Changing a minibinder against a DUF1376 protein

The target is a DUF1376 domain-containing protein from Acidithiobacillus.

Target sequence: MIPIEPYLTELSAIDPPIPLGTDLRCERWFNLDIVSLQNSEFIHTANPAEFMAGFLLWTRSFHQVPADSLPNNEAILSKLAGGYNYQSASWKKIRTMALHGWALCSDNRLYHPMVTDAILEILHPTGKRGRK

Starting minibinder: DIKKLFEALKKRDFDEARKVLKKMIKKGISEEEVFFDLFLYALEVGSEEGDYRGNFYVLIEALDLFKKYQ

Structure prediction before any mutation:
């Protein structure tokens, strides 16, 4: 039997930081805070496979609904992180670092503060967008 | 090699990019290592130019070339 299992099994009372139903699939860009990223524990700790998986999760969450969110479903998470089989040794070796910083909220979805900040900027702009 | 790959992708010369990528893979460099090295090189170039625009687009183009991530 290969059930679809949640990655995190504990209930969360944390309110999602992004409004329900936020849909940015028509948007092409969000701002990454390069200074925060370059100084992060993640960039200094992750090996290449972990980095790529984490990067894919960040960027692919942008077009989930709500934006920023990932389903609490390990089969889906492993696929979004790079086409992994969630039962594989390869996924199990990298999943903790790939999901570093993602937090479970009361809607049973995962949110990441770097993506949250970028999306809130889109929703509530304080200046020019589009850092091309 | 990473410099050559970055420049080929930036010029949208995908034939040259595929050739360079294939050589790197034959040398035992994984697609994940190529991606990470492209990211780091894009940061270096952007820091030197004071402009990061267009440099990270190279990463999107690289994903299109990676067999494992299609």
């Amino acid at each position: 039997m290969i059930p679809i299992e949640p990655y995190l099994t504990e209930l969360s009372a944390i309110d999602p930081p992004i409004p329900l139903g936020t849909d940015l699939r028509c948007e092409r860009w969000f701002n990454l805070d390069i200074v925060s990223l370059q100084n992060s524990e993640f960039i200094h700790t992750a090996n290449p496979a972990e980095f790529m998986a984490g990067f894919l999760l960040w960027t692919r969450s942008f077009h989930q609904v709500p934006a920023d969110s990932l389903p609490n479903n390990e089969a889906i998470l492993s696929k979004l992180a790079g086409g992994y089989n969630y039962q594989s040794a390869s996924w199990k070796k990298i999943r903790t670092m790939a999901l570093h910083g993602w937090a479970l909220c009361s809607d049973n979805r995962l949110y990441h503060p770097m993506v949250t900040d970028a999306i809130l900027e889109i929703l509530h702009p304080t200046g020019k967008r589009g850092r091309k | 090699d990473i410099k050559k790959l970055f420049e080929a992708l930036k010029k949208r010369d995908f034939d040259e990019a595929r050739k360079v990528l294939k050589k790197m893979i034959k040398k035992g460099i994984s697609e994940e290592e190529v991606f990470f090295d492209l990211f780091l090189y894009a940061l270096e170039v952007g820091s030197e130019e004071g402009d990061y625009r267009g440099n990270f687009y190279v990463l999107i183009e690289a994903l299109d070339l990676f067999k494992k991530y299609q």

All structures and binding effects described here are computed predictions, and none has been measured.

Round 1 makes the change E33F in the binder's third helix. The starting design cannot be placed on the target with confidence, so E33 has no known partner. Trading its charge for an aromatic ring is predicted to be damaging. The variant has no reliable placement either, leaving no contacts to explain the loss. The parent sequence, meaning the best design so far, remains the starting one.

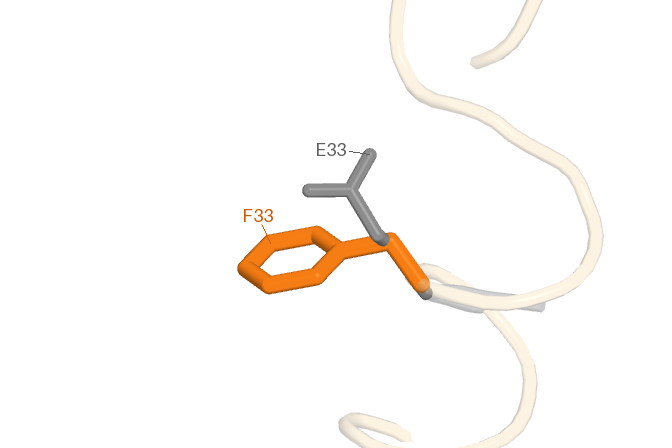
E33F, with no target residue close enough to draw; in close-ups, old side chains are gray, new ones orange and target residues blue. Here and below, any dashes link polar atoms that lie close in one sampled model; the text follows the consensus of the predictions, so the two can differ.

Round 2 combines R53I, in the binder's short strand, with F56T, at the start of its fourth helix. Neither old residue has an established contact. The pair is predicted to be tolerated, with no real gain. How the binder sits is still uncertain, and the parent sequence stays.

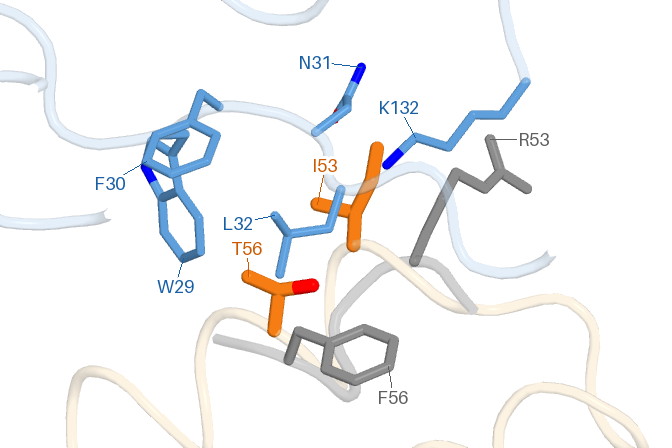
R53I and F56T, with target residues W29, F30, N31, L32 and K132.

Round 3 tries E33D and F36N in the third helix, again without known contacts. The result is a predicted loss, and both are dropped. One change shortens an acid and the other replaces a ring with a small amide, but with no dependable complex the cause is unclear.

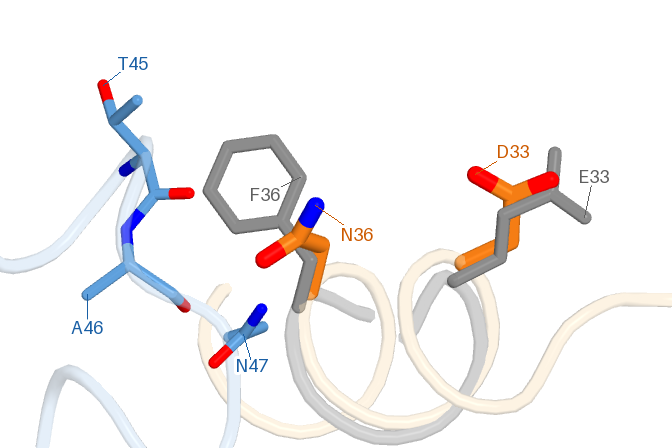
E33D and F36N, with target residues T45, A46 and N47.

Round 4 pairs G54L, in the strand, with F56T. Neither G54 nor F56 has a known partner. This variant is far more likely to bind, by the model, and becomes the parent sequence.

A confident complex now appears. The binder's L54 makes a backbone-to-backbone hydrogen bond with the target's L32, as neighboring strands do in a sheet, and its side chain rests against the target's L32, I34 and L37. The binder's T56 hydrogen-bonds to the backbone of the target's F30 and touches F30, L32 and F55. Leucine probably steadies the strand while covering a hydrophobic patch, and threonine is small and polar enough to approach the target's backbone. F56T brought no gain alongside R53I, which hints that L54 matters, but neither change is tested alone.

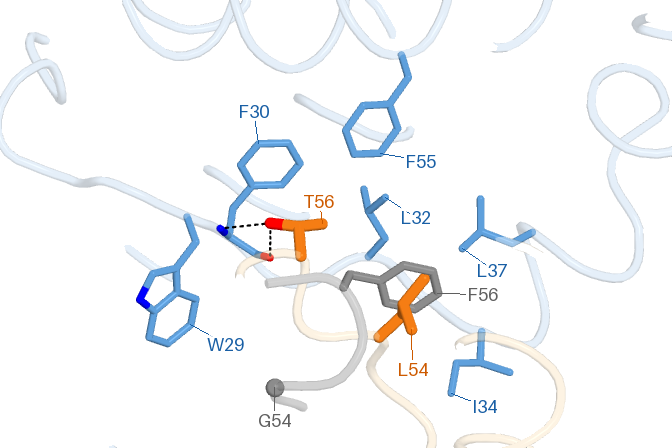
G54L and F56T, with target residues W29, F30, L32, I34, L37 and F55.

Round 5 introduces F35E and L63M. The binder's F35, in the third helix, lies against the target's F51, M52 and F55, while L63, in the fourth, meets the target's M52, F55 and L56. Together the changes are predicted to be severely damaging, and they are discarded. The binder no longer has a reliable placement. Glutamate is the likelier culprit, since burying a charge among hydrophobic side chains is costly, whereas methionine resembles leucine.

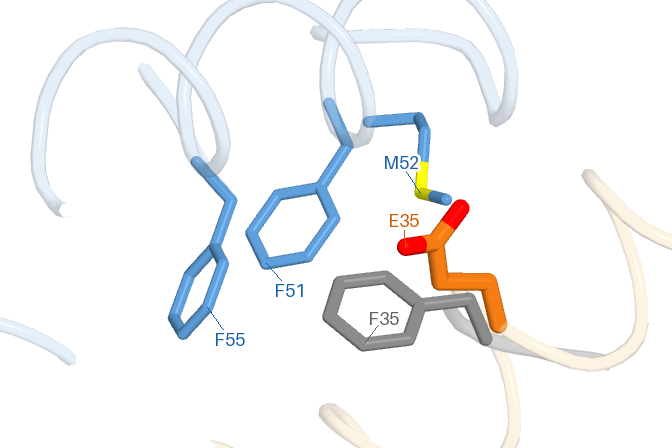
F35E, with target residues F51, M52 and F55.

Round 6 tests Y57R in the fourth helix, where the tyrosine leans on the target's W29. The change is predicted to be advantageous and joins the parent sequence. Arginine keeps the W29 contact, while the binder's L54 stops packing against the target's L32. A positive charge over a tryptophan ring can make a favorable cation–pi interaction, which may account for the gain, though the contacts alone do not show it.

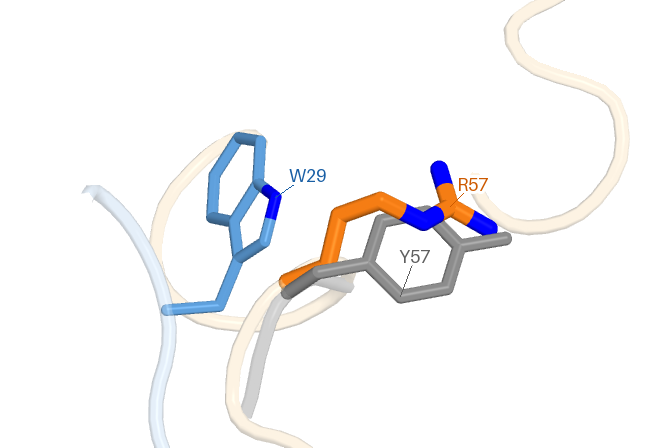
Y57R, with target residue W29.

Round 7 brings E32K and I60W. The binder's E32, in the third helix, touches the target's P48, A49 and M52, and I60, in the fourth, touches the target's W29 and T59. A large predicted loss follows, so neither is kept. The complex becomes uncertain again. Tryptophan may be too bulky for the isoleucine's space, or the reversed charge may be unwelcome at the start of the target's helix; this round cannot separate the two.

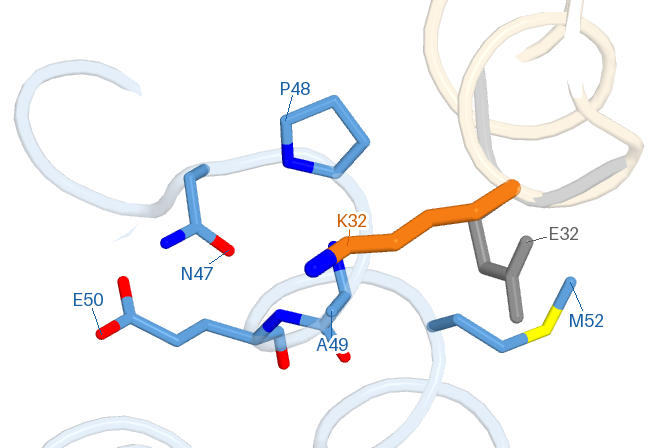
E32K, with target residues N47, P48, A49, E50 and M52.

Round 8 makes the changes I60V and L63M. In the parent sequence, I60 contacts the target's W29 and T59, and L63 contacts its M52 and F55. The pair is predicted to be tolerated, and with no clear gain the parent sequence stands. The shorter valine keeps W29 but loses T59, methionine adds the target's L56, and the binder's R12 comes near the like-charged R28 of the target. These small effects may cancel. The result also strengthens the suspicion that F35E caused the loss in round 5.

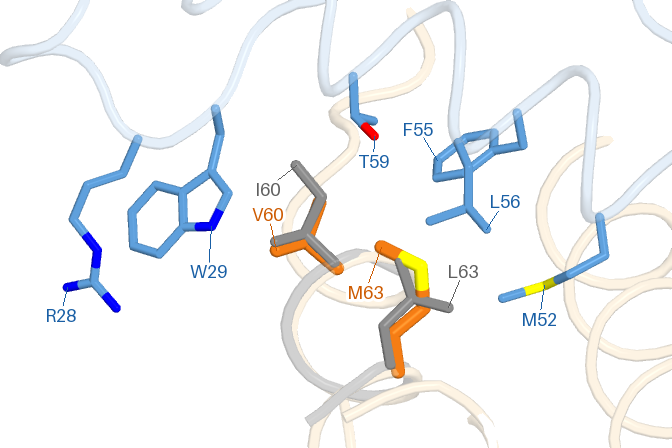
I60V and L63M, with target residues R28, W29, M52, F55, L56 and T59.

Round 9 couples R53E with T56I. The binder's R53 touches the target's N31 and forms salt bridges with its D33 and E121. T56 hydrogen-bonds to the target's F30 backbone and nestles against F30, L32 and F55. By the model, the variant is much less likely to bind, and it is set aside.

Glutamate hydrogen-bonds to the target's N31, but both salt bridges are gone. Isoleucine still touches the target's F30 and L32, without the hydrogen bonds. Elsewhere, the binder's N55 loses its hydrogen bond to the target's N31 and I60 leaves W29, although F39 gains the target's F55. An acid near two target acids and a weakened attachment to the backbone could both contribute.

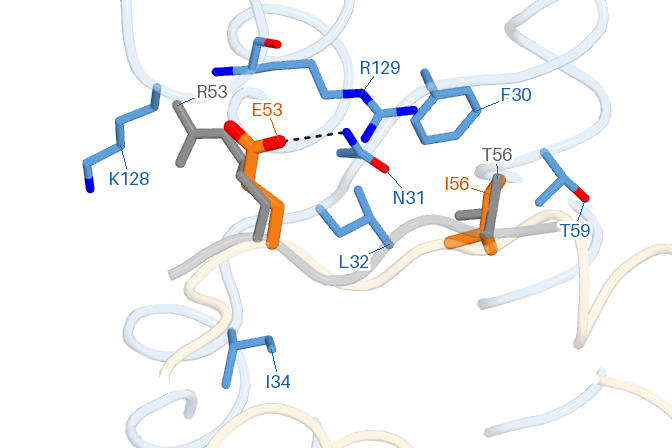
R53E and T56I, with target residues F30, N31, L32, I34, T59, K128 and R129.

Round 10 changes the same arginine alone, with R53S, at its site beside the target's N31, D33 and E121. This is a predicted loss, and arginine stays. Serine only grazes the target's N31, L32, I34 and R129. It gives up both the charge and the long side chain, and either could be what is missed.

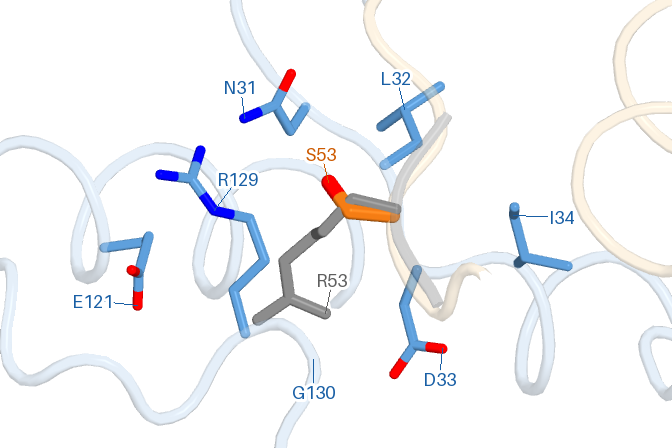
R53S, with target residues N31, L32, D33, I34, E121, R129 and G130.

Round 11 tries L54A and L59F. The binder's L54 pairs with the target's L32 backbone and covers I34 and L37, while L59, in the fourth helix, touches the target's F55. The combination is predicted to be highly damaging and is not carried forward. Alanine holds no steady contact, not even the backbone bond. Phenylalanine still meets the target's F55, but the binder's I60 loses T59. Leucine's bulk at 54 plausibly holds the strand in place, although crowding by the new ring may also play a part.

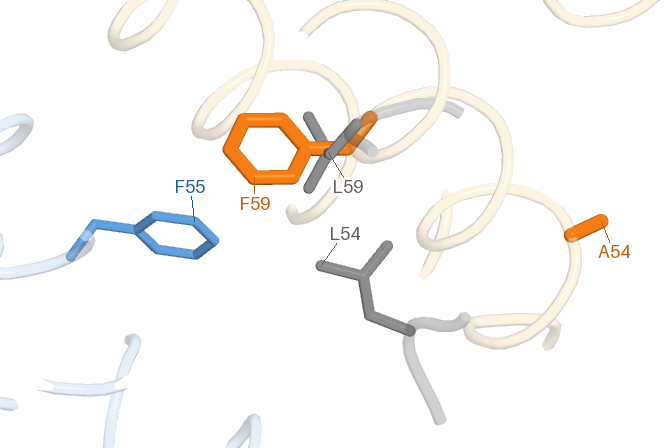
L54A and L59F, with target residue F55.

Round 12 tests R53L, again replacing the arginine that touches the target's N31 and bridges to D33 and E121. The model finds this variant about as likely to bind, and the parent sequence is retained. Leucine packs against N31 with no salt bridges, so those appear dispensable. Set beside the serine and glutamate results, this suggests that position 53 needs enough bulk to cover N31, preferably without a negative charge.

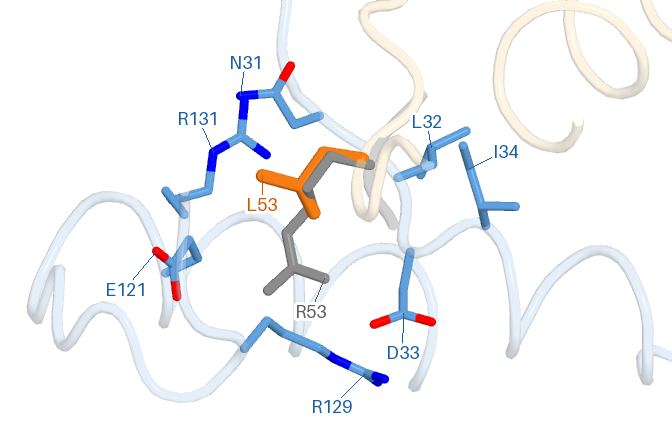
R53L, with target residues N31, L32, D33, I34, E121, R129 and R131.

Round 13 introduces R57L and E61V in the fourth helix, where both old residues contact the target's W29. The predicted loss is large, and both are dropped. No trustworthy complex remains. This tryptophan may prefer long, charged neighbors to shorter hydrophobic ones, but the effect cannot be assigned to either change.

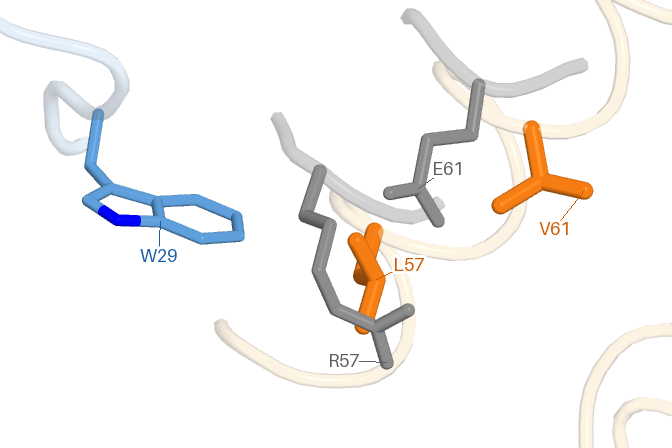
R57L and E61V, with target residue W29.

Round 14 swaps two neighbors in the third helix, with F39L and L40F. The binder's F39 touches the target's L37, I43 and F51, while L40 only brushes I43. The swap is predicted to be strongly damaging, leaving the parent sequence unchanged. Leucine at 39 keeps I43 and F51 but no longer reaches L37, and phenylalanine at 40 meets only I43. The binder's Y69 also loses the target's M52. The composition is identical, so the ring's location seems to matter, with position 39 facing more of the hydrophobic surface.

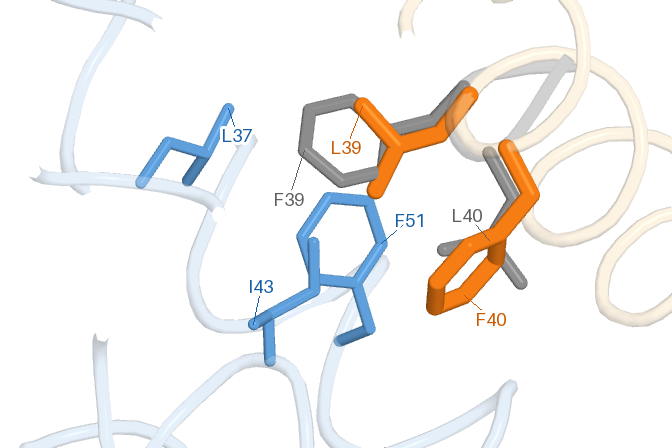
F39L and L40F, with target residues L37, I43 and F51.

Round 15 makes the change L43R, further along that helix, where leucine sits against the target's I34, L37 and Q38. The variant is far less likely to bind, by the model, and is discarded. Arginine keeps I34 and Q38 but loses L37, and the binder's S47 loses its hydrogen bond to Q38. A long, charged side chain probably fits poorly in this largely nonpolar spot.

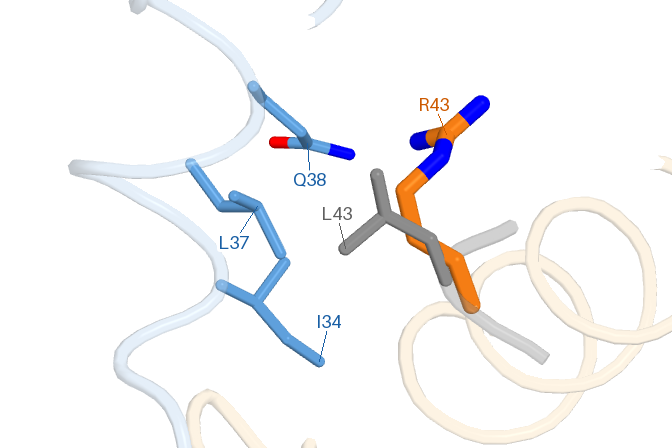
L43R, with target residues I34, L37 and Q38.

Round 16 combines L59M and I60L in the fourth helix. L59 touches the target's F55, and I60 touches its W29 and T59. The pair gives a predicted gain and is adopted. Methionine keeps F55, while leucine keeps W29 and T59 and adds F55. In the third helix, the binder's F36 gains the target's N47 and F39 gains F55. Reshaping these hydrophobic side chains may let both helices settle more snugly, though neither change can be credited alone.

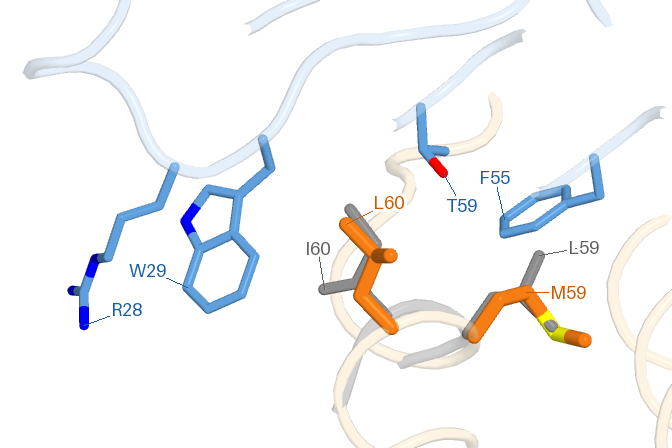
L59M and I60L, with target residues R28, W29, F55 and T59.

That design is the best overall. It carries G54L, F56T, Y57R, L59M and I60L, has a confidently modelled interface, and is far more likely to bind than the starting design, by the model.

Final minibinder: DIKKLFEALKKRDFDEARKVLKKMIKKGISEEEVFFDLFLYALEVGSEEGDYRLNTRVMLEALDLFKKYQ

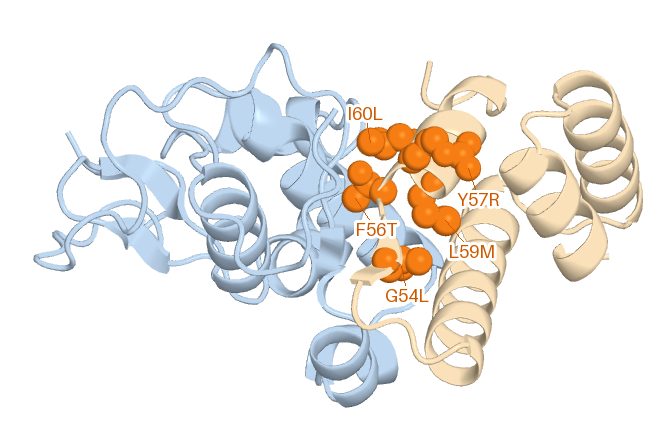
The final complex, with the target pale blue, the binder pale orange and the side chains that differ from the start as orange spheres.

The predictions favor a binder that pairs with the target's exposed backbone from F30 to I34 and covers the hydrophobic surface beside it. Binder positions 52, 54 and 56 make the backbone bonds, best supported by a leucine at 54 and a small, polar threonine at 56. Position 53 accepts arginine or leucine against the target's N31, and arginine is preferred to tyrosine at 57, beside the target's W29.

On the hydrophobic surface, the favored design places phenylalanines at 35, 36 and 39 around the target's F51, and leucine at 43 against its I34 and L37. Medium-sized nonpolar residues at 59, 60 and 63 cover the target's F55, T59 and M52. The clearest things to avoid are arginine at 43 and serine at 53. From paired changes, and so less certainly, the predictions also argue against acids at 35 or 53, lysine at 32, alanine at 54, isoleucine at 56, large rings at 59 or 60, moving the ring from 39 to 40, and making both 57 and 61 hydrophobic.